Binder mutants against a sigma-70 region 4 domain protein, posed as questions

The target is the RNA polymerase sigma-70 region 4 domain-containing protein from Macrococcus, and the binder is a 78-residue minibinder.

Target sequence: MIFFNINLDVGTDLLENNVDDLIAFHEIKERAYNLCSDKENYIIMLRAHGMSYSQIGKKIGYSHERIRQLYENALNKICG

Starting binder sequence: MSKFKKLAKKARKKLKSLPPEEAERLLRKGMRSVLDGDIEEVFKIIEESEENEEVAIIIAAAAGFFYYLYRIVKRRRQ

All structures here are computed models, and each reported effect rests on how a structure prediction model scores the interface, not on a measurement.

True or false: the Glu24Asp, Phe65Gly mutant is predicted to bind the target less tightly than the parent, meaning the best design so far?

Result: True, it is predicted to bind less tightly, and the parent stays. On binder helix 2, Asp24 keeps everything Glu24 had: a hydrogen bond and packing with the target's Tyr42, and a salt bridge with its Lys59. On helix 4, Phe65 packs against the target's Ile44 and Met45, while Gly65 has no side chain and only grazes Met45, Ala48 and His49. The binder's Tyr68 also loses its packing on Ile44 and its hydrogen bond to Tyr71. The missing hydrophobic ring at 65 probably contributes, though the two mutations are tested together.

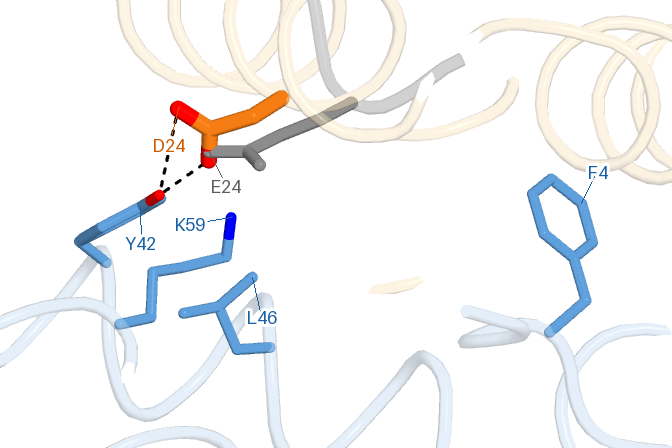
Glu24Asp with the target's Phe4, Tyr42, Leu46 and Lys59; the old side chain is gray, the new one orange and the target's residues blue. Throughout, dashed lines are the polar contacts of just the one model drawn; the description keeps to bonds found in a majority of the models.

Is the Pro20Ala, Leu27Ile, Ile39Leu mutant predicted to be worse at binding than the parent?

Result: Yes, worse, so the parent is unchanged. Pro20, on helix 2, only brushes the target's Met1, and Ala20 touches nothing steadily. Ile27, also on helix 2, holds the same neighbors as Leu27: the target's Phe4, Met45 and His49. On helix 3, Ile39 packs against the target's Phe25, and Leu39 does not. That lost hydrophobic contact may be part of the cause, but the trio cannot be separated.

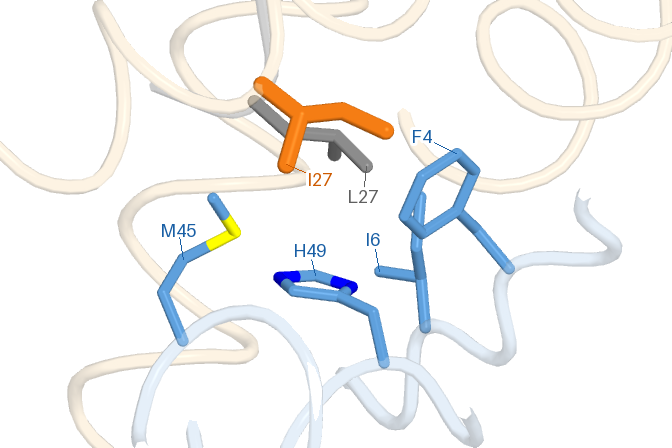
Leu27Ile beside the target's Phe4, Ile6, Met45 and His49.

Is predicted binding gained or reduced with Arg12Ala, Leu15Phe, Asp38Thr?

Result: Gained, and this mutant becomes the new parent. The binder shifts its pose. On helix 1, Arg12 gives up a side-chain hydrogen bond to the backbone of the target's Ile6, and Ala12 packs on His49 instead. Leu15, on the same helix, merely skims Ile6, whereas Phe15 packs on Met45 and its backbone hydrogen-bonds to Tyr42. Residue 38, in the loop after helix 2, has no steady contact either way. Elsewhere, the binder's Glu24 now forms a salt bridge with the target's Lys39. Phe15's larger hydrophobic surface plausibly suits Met45, but no single mutation can claim the gain.

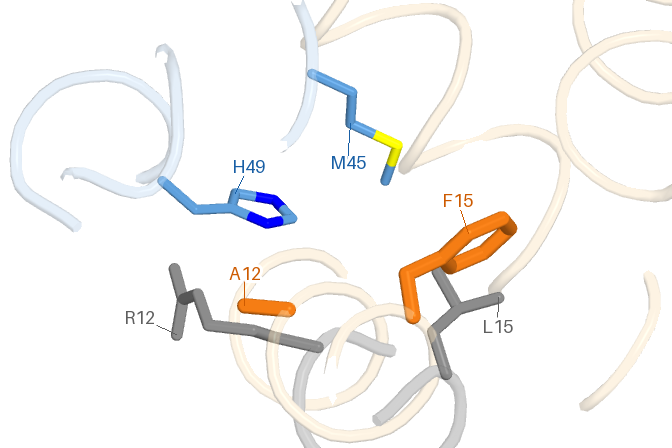
Leu15Phe and Arg12Ala near the target's Met45 and His49, with the old binder laid onto the new pose.

Is predicted binding impaired by Ala23Ser, Leu27Arg, Ile72Ala?

Result: Yes, severely impaired, and the parent is kept. In the parent, helix 2 places Ala23 on the target's Tyr42 and Leu27 on Asn41 and Met45, while Ile72 on helix 4 packs against Leu75. The model cannot place the mutant reliably, so its new contacts are unknown. One likely factor is Arg27, which brings a charge to a spot where Leu27 meets the hydrophobic Met45.

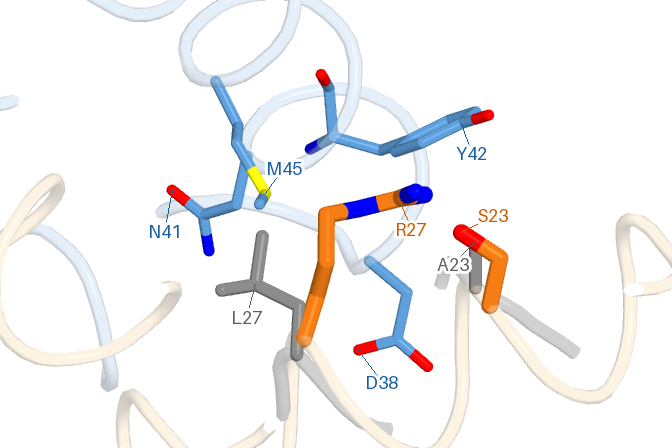
Leu27Arg and Ala23Ser near the target's Asp38, Asn41, Tyr42 and Met45, with the mutant laid onto the earlier design's pose.

Had the designers chosen Phe15Gly, Pro20Phe, would the binder be predicted to hold the target more firmly?

Result: No, less firmly, and the parent remains. On helix 1, Phe15 packs on the target's Met45 and makes a backbone hydrogen bond to Tyr42; Gly15 only grazes Tyr42 and Lys59. At the start of helix 2, Phe20 keeps Pro20's packing on Ile60 and adds Tyr42. Meanwhile the binder's Ala12 and Lys16 both come away from His49, and Lys16 also leaves Met51. The extra aromatic contact at 20 apparently does not make up for what is lost around helix 1.

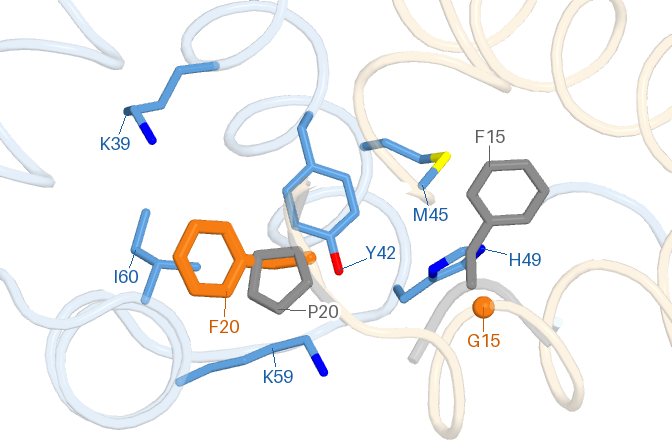
Pro20Phe and Phe15Gly with the target's Lys39, Tyr42, Met45, His49, Lys59 and Ile60.

True or false: the Lys5Met, Arg77Lys mutant is predicted to bind less tightly than the parent?

Result: True, far less tightly, so the parent stands. Lys5, on helix 1, has no steady target contact. Arg77, near the end of helix 4, does a great deal: it forms a salt bridge with the target's Glu27, its side chain hydrogen-bonds to the backbone of Ile78 and Cys79, and it packs on Cys79, all despite the like charge of nearby Arg31. The mutant has no trustworthy modelled pose. Lys77 keeps the positive charge, so lost charge at 77 does not explain the drop, and the contacts offer no clear answer.

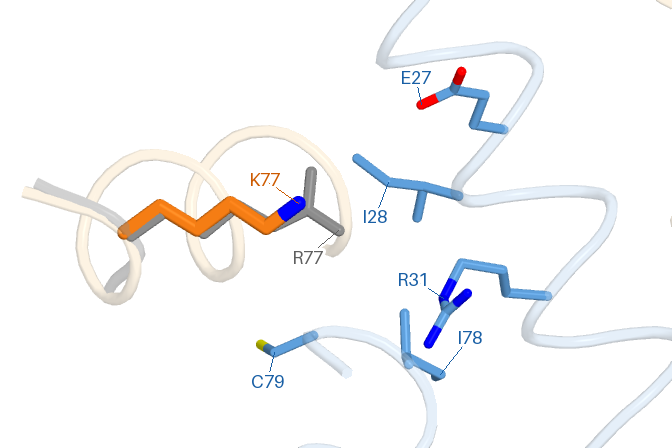
Arg77Lys with the target's Glu27, Ile28, Arg31, Ile78 and Cys79.

Is the Ile46Leu, Tyr68Ala mutant predicted to be worse at binding than the parent?

Result: Yes, far worse, and the parent carries on. Residue 46, on helix 3, touches nothing steadily before or after. On helix 4, Tyr68 packs on the target's Phe3, Ile44 and Ala48 and hydrogen-bonds to Tyr71; Ala68 retains only Ala48. The pose shifts too: the binder's Phe15 leaves Met45 for Phe4 and Ile6 and loses its backbone hydrogen bond to Tyr42. The contacts show much disruption, but not whether the smaller residue at 68 is enough to cause it.

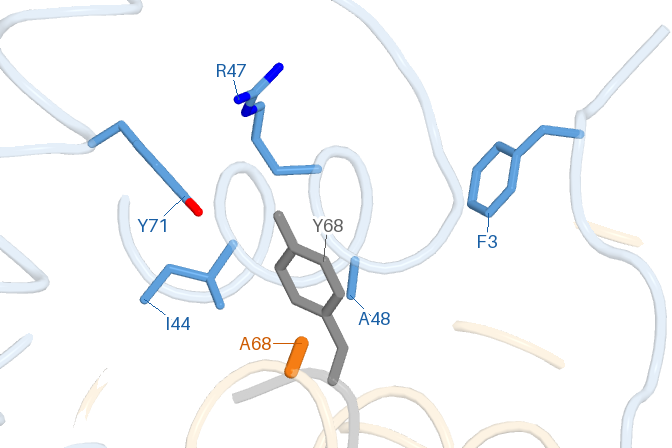
Tyr68Ala with the target's Phe3, Ile44, Arg47, Ala48 and Tyr71.

Is predicted binding gained or reduced with Leu27Ile, Tyr70Met, Lys74Asn?

Result: Reduced, by a large margin; the parent is retained. The mutant settles in a different pose. On helix 2, Ile27 still packs on the target's Met45 but trades Asn41 for Phe4 and His49. On helix 4, Tyr70 packs on Leu14, Ala24, Phe25 and Ile28, and Met70 keeps only Ala24 and Phe25. Further along, Lys74 forms a salt bridge with Asp21, while Asn74 just brushes Ile28. Asn carries no charge to pair with Asp21, which may contribute, but three mutations share the result.

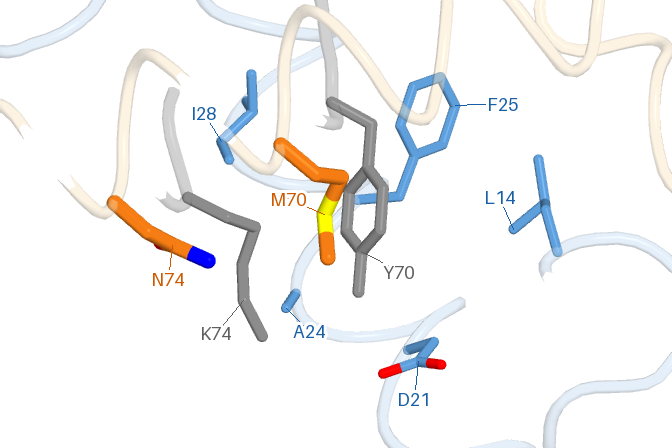
Tyr70Met and Lys74Asn with the target's Leu14, Asp21, Ala24, Phe25 and Ile28.

Is predicted binding impaired by Ala12Tyr, Tyr68Trp, Leu69Pro?

Result: Yes, heavily impaired, and the parent is unchanged. In the parent, Ala12 on helix 1 packs on the target's His49. On helix 4, Tyr68 meets Phe3, Ile44 and Ala48 and hydrogen-bonds to Tyr71, while Leu69 packs on Ile44 and Ile78. No dependable pose emerges for the mutant, so its contacts cannot be compared. Proline usually disturbs the middle of a helix, which makes Pro69 a likely contributor, though not a proven one.

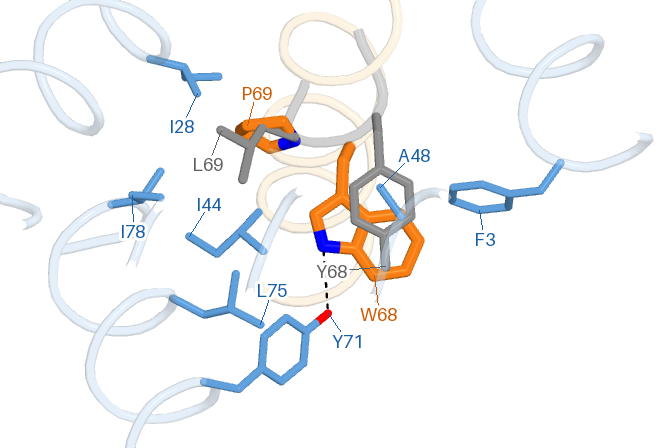
Tyr68Trp and Leu69Pro with the target's Phe3, Ile28, Ile44, Ala48, Tyr71, Leu75 and Ile78.

Had the designers chosen Arg28Trp, Leu69Asn, would the binder be predicted to hold on more firmly?

Result: No, far less firmly, so the parent stays. On helix 2, Arg28 forms a salt bridge with the target's Asp38, packs on it and on Tyr33, and hydrogen-bonds through its side chain to the backbone of Tyr33 and Cys36. Trp28 packs on Asn41, Tyr42 and Met45 instead, in a different overall pose. On helix 4, Leu69 packs on Ile44 and Ile78, and Asn69 only skims Ile44. Neutral Trp cannot replace the charge pairing with Asp38, which may explain part of the loss.

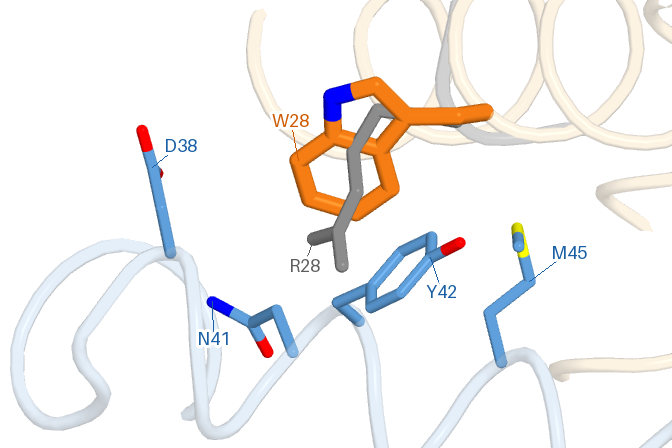
Arg28Trp with the target's Asp38, Asn41, Tyr42 and Met45, with the old binder laid onto the new pose.

True or false: the Gly37Leu, Tyr70Phe mutant is predicted to bind less tightly than the parent?

Result: False; it is predicted to bind more tightly, and it becomes the new parent. Gly37, in the loop between helices 2 and 3, has no steady contact, while Leu37 makes a hydrogen bond to the target's Lys29 through its backbone. On helix 4, Phe70 stays packed on Leu14, Phe25 and Ile28, swapping Ala24 for Asp21. The binder's Lys16 also gains a side-chain hydrogen bond to the backbone of His49. Phe lacks Tyr's polar hydroxyl, which may suit these mostly hydrophobic neighbors, but the gain belongs to the pair.

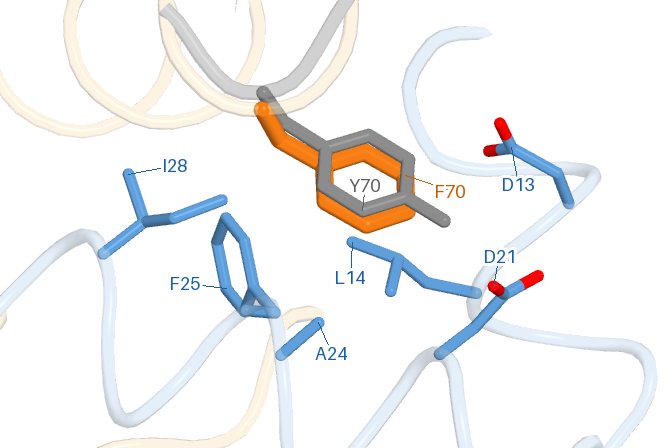
Tyr70Phe with the target's Asp13, Leu14, Asp21, Ala24, Phe25 and Ile28.

Is the Phe65Trp, Arg76Lys mutant predicted to be worse at binding than the parent?

Result: Yes, far worse, and the parent is kept. Both residues lie on helix 4. Trp65 keeps Phe65's packing on the target's Asn41, Ile44 and Met45, and adds Ala32 and a side-chain hydrogen bond to the backbone of Asn41. Arg76 has a salt bridge with Glu72 and packs on Leu75 and Cys79; Lys76 keeps only Cys79. The lost ion pair may matter, yet the contacts do not fully account for so large a drop.

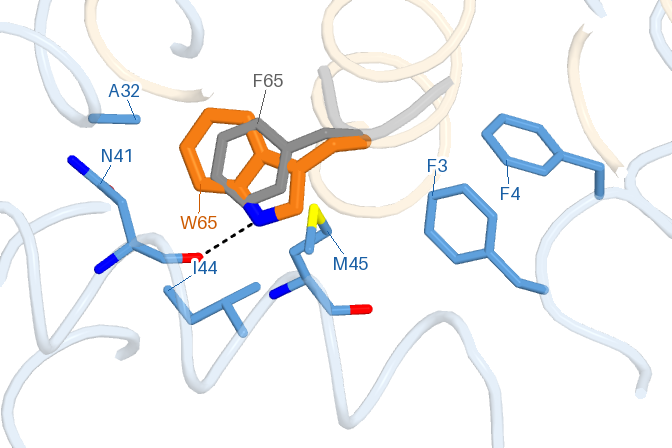
Phe65Trp with the target's Phe3, Phe4, Ala32, Asn41, Ile44 and Met45.

Is predicted binding gained or reduced with Ala12Lys, Lys16Asn, Ile72Leu?

Result: Neither; it is about unchanged, and the parent is not replaced. On helix 1, Lys16 packs on the target's His49 and Met51, its side chain hydrogen-bonds to the backbone of His49, and its own backbone bonds to Lys59. Asn16 keeps only that last bond. Lys12, one turn earlier, packs on His49 as Ala12 does and adds a side-chain hydrogen bond to its backbone. On helix 4, Leu72 packs on Leu75 just as Ile72 does. Lys12 may be standing in for the lost Lys16.

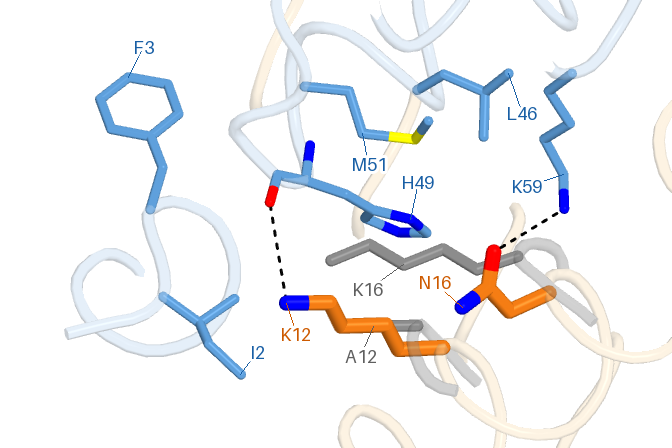
Lys16Asn and Ala12Lys near the target's Ile2, Phe3, Leu46, His49, Met51 and Lys59.

Is predicted binding impaired by Phe4Tyr, Tyr68Ser?

Result: No, it is roughly preserved, and the parent remains. Near the start of helix 1, Phe4 packs on the target's Val10, while Tyr4 only touches Ile6 in passing. On helix 4, Tyr68 packs on Ile44 and Ala48 and hydrogen-bonds to Tyr71; Ser68 merely grazes Ala48. Elsewhere, the binder's Arg28 gains a hydrogen bond to the backbone of Cys36, and Leu69 gains packing on Ile28. These gains may compensate, but the contacts do not settle why so much can be lost at little predicted cost.

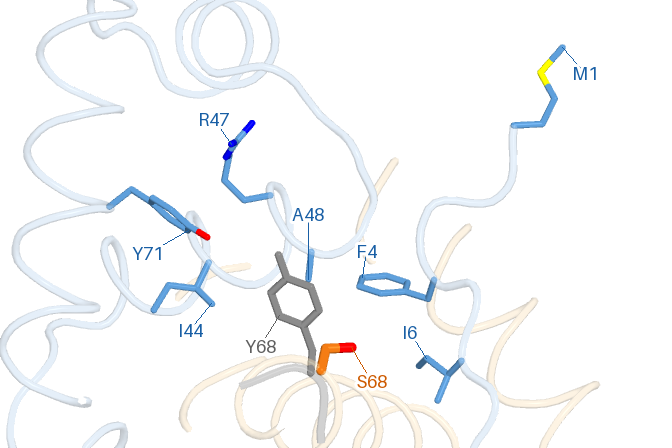
Tyr68Ser with the target's Met1, Phe4, Ile6, Ile44, Arg47, Ala48 and Tyr71.

Had the designers chosen Lys5Leu, Tyr67Phe, would the binder be predicted to hold on more firmly?

Result: No, about as firmly as before, so the parent stays. On helix 1, Lys5 has no steady contact, and Leu5 packs on the target's Phe4, Asn5 and Leu8. On helix 4, Phe67 keeps Tyr67's packing on Val10, Gly11 and Leu14, giving up Ile6 but reaching Asn7 and Phe25. Against this, the binder's Lys16 loses its hydrogen bond to the backbone of His49, and Pro20 leaves Lys59. Phe67 keeps the aromatic ring, which probably helps it fill the same place.

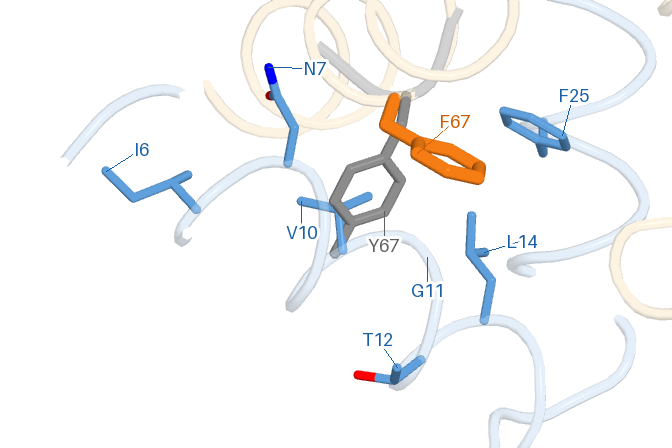
Tyr67Phe with the target's Ile6, Asn7, Val10, Gly11, Thr12, Leu14 and Phe25.

True or false: the Ala8Val, Ala12Lys, Pro20Ile mutant is predicted to bind less tightly than the parent?

Result: False; predicted binding is roughly equal, and the parent is not replaced. On helix 1, residue 8 is only lightly in contact with the target whether Ala or Val, and Lys12 packs on His49 as Ala12 does. At the start of helix 2, Ile20 keeps Pro20's packing on Lys59 and Ile60 and adds Tyr42. The binder's Lys16, however, loses its contacts with His49. Ile is hydrophobic like Pro, which may be why it is accepted here.

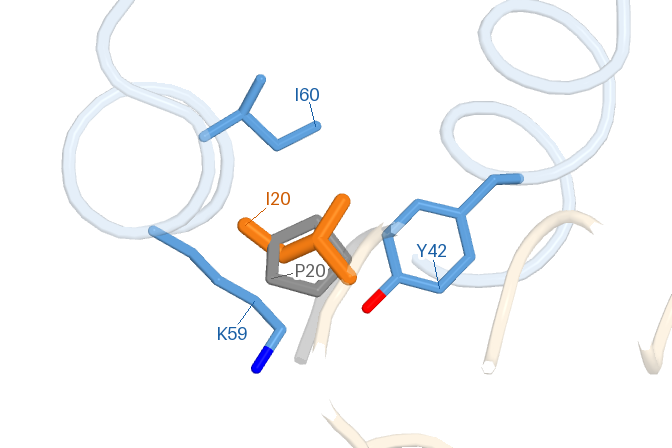
Pro20Ile with the target's Tyr42, Lys59 and Ile60.

Is the Phe65Met, Tyr67Ile mutant predicted to be worse at binding than the parent?

Result: No, they are comparable, and the parent carries on. Both residues are on helix 4. Met65 packs on the target's Asn41, Ile44 and Met45, exactly the neighbors of Phe65. Ile67 is a weaker substitute, lightly touching Ile6, Val10 and Phe25 where Tyr67 packs on Ile6, Val10, Gly11 and Leu14. Met is also large and hydrophobic, so it plausibly fills the role of Phe65.

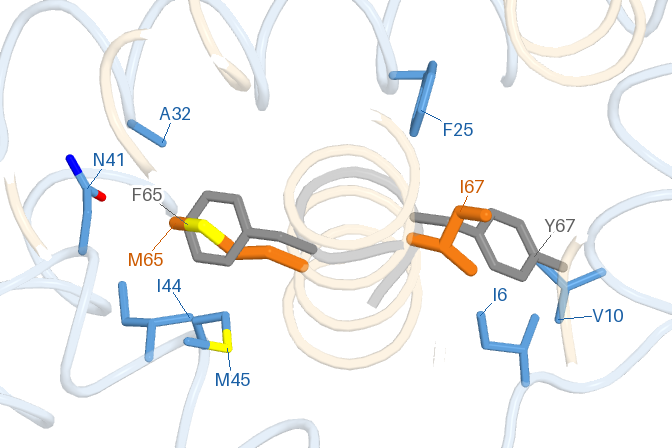
Tyr67Ile and Phe65Met with the target's Ile6, Val10, Phe25, Ala32, Asn41, Ile44 and Met45.

Is predicted binding gained or reduced with Asp36Trp, Leu69Phe?

Result: Reduced, by a large margin, and the parent is kept. Asp36, in the loop after helix 2, sits near the like-charged Glu30 of the target. Leu69, on helix 4, packs on Ile44 and Ile78. The mutant gets no reliable pose, so nothing can be said of its new contacts. Phe is bulkier than Leu and may not fit at 69, but Trp36 could equally be responsible.

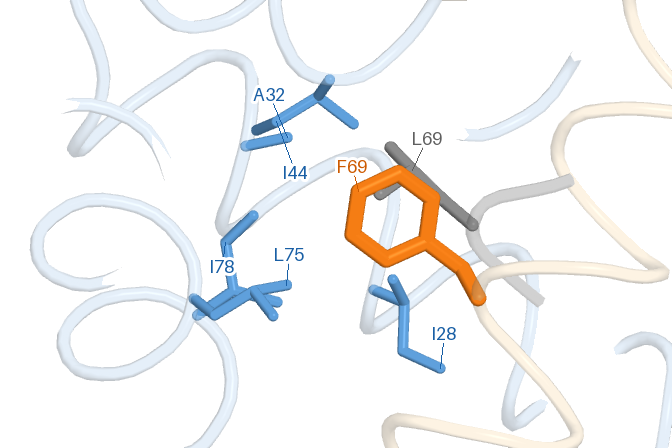
Leu69Phe with the target's Ile28, Ala32, Ile44, Leu75 and Ile78.

The overall best is therefore the parent that carries Arg12Ala, Leu15Phe, Gly37Leu, Asp38Thr and Tyr70Phe, predicted to bind far better than the starting design.

Final binder sequence: MSKFKKLAKKAAKKFKSLPPEEAERLLRKGMRSVLDLTIEEVFKIIEESEENEEVAIIIAAAAGFFYYLFRIVKRRRQ

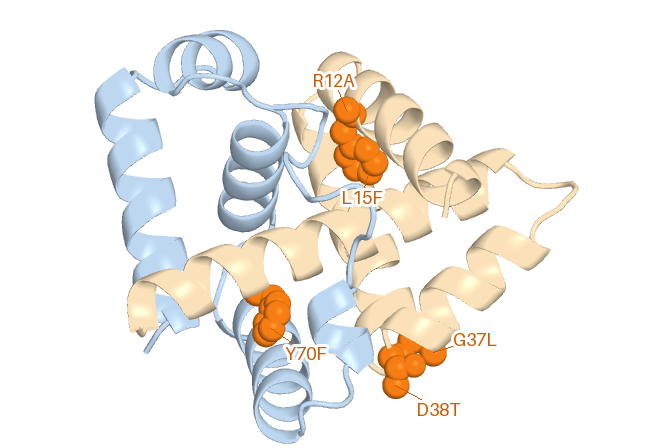
The whole final complex, with the target pale blue, the binder pale orange and the side chains that differ from the start shown as orange spheres.

What does this target want from a binder? The predictions favor a hydrophobic helix 4 with charged residues toward its end. Position 65 accepts Phe or Met against the target's Ile44 and Met45, and Gly appears only in a weaker design. Position 69 favors Leu: Pro, Asn and Phe all appear in much weaker designs, though never alone. Position 70 favors an aromatic residue, with Phe in the best design. Position 72 accepts Ile or Leu. Position 67 is tolerant, and position 68 is unsettled, since Ser holds up in one combination while Ala and Trp fall in others.

Charge should match the target's own. Lys74 faces Asp21, Arg76 faces Glu72 and Arg28 faces Asp38, and replacing any of them coincides with a large predicted loss. Arg77 is also best left alone, although the reason is unclear.

On helix 1, the predictions favor Phe at 15 and either Ala or Lys at 12. On helix 2, they favor Leu at 27 and accept Pro or Ile at 20. What to avoid is a charge at 27, a polar residue or proline at 69, and the loss of bulk at 15 or 65. Because mutations were always tested in groups, each of these lessons is a likely reading, not an isolated effect.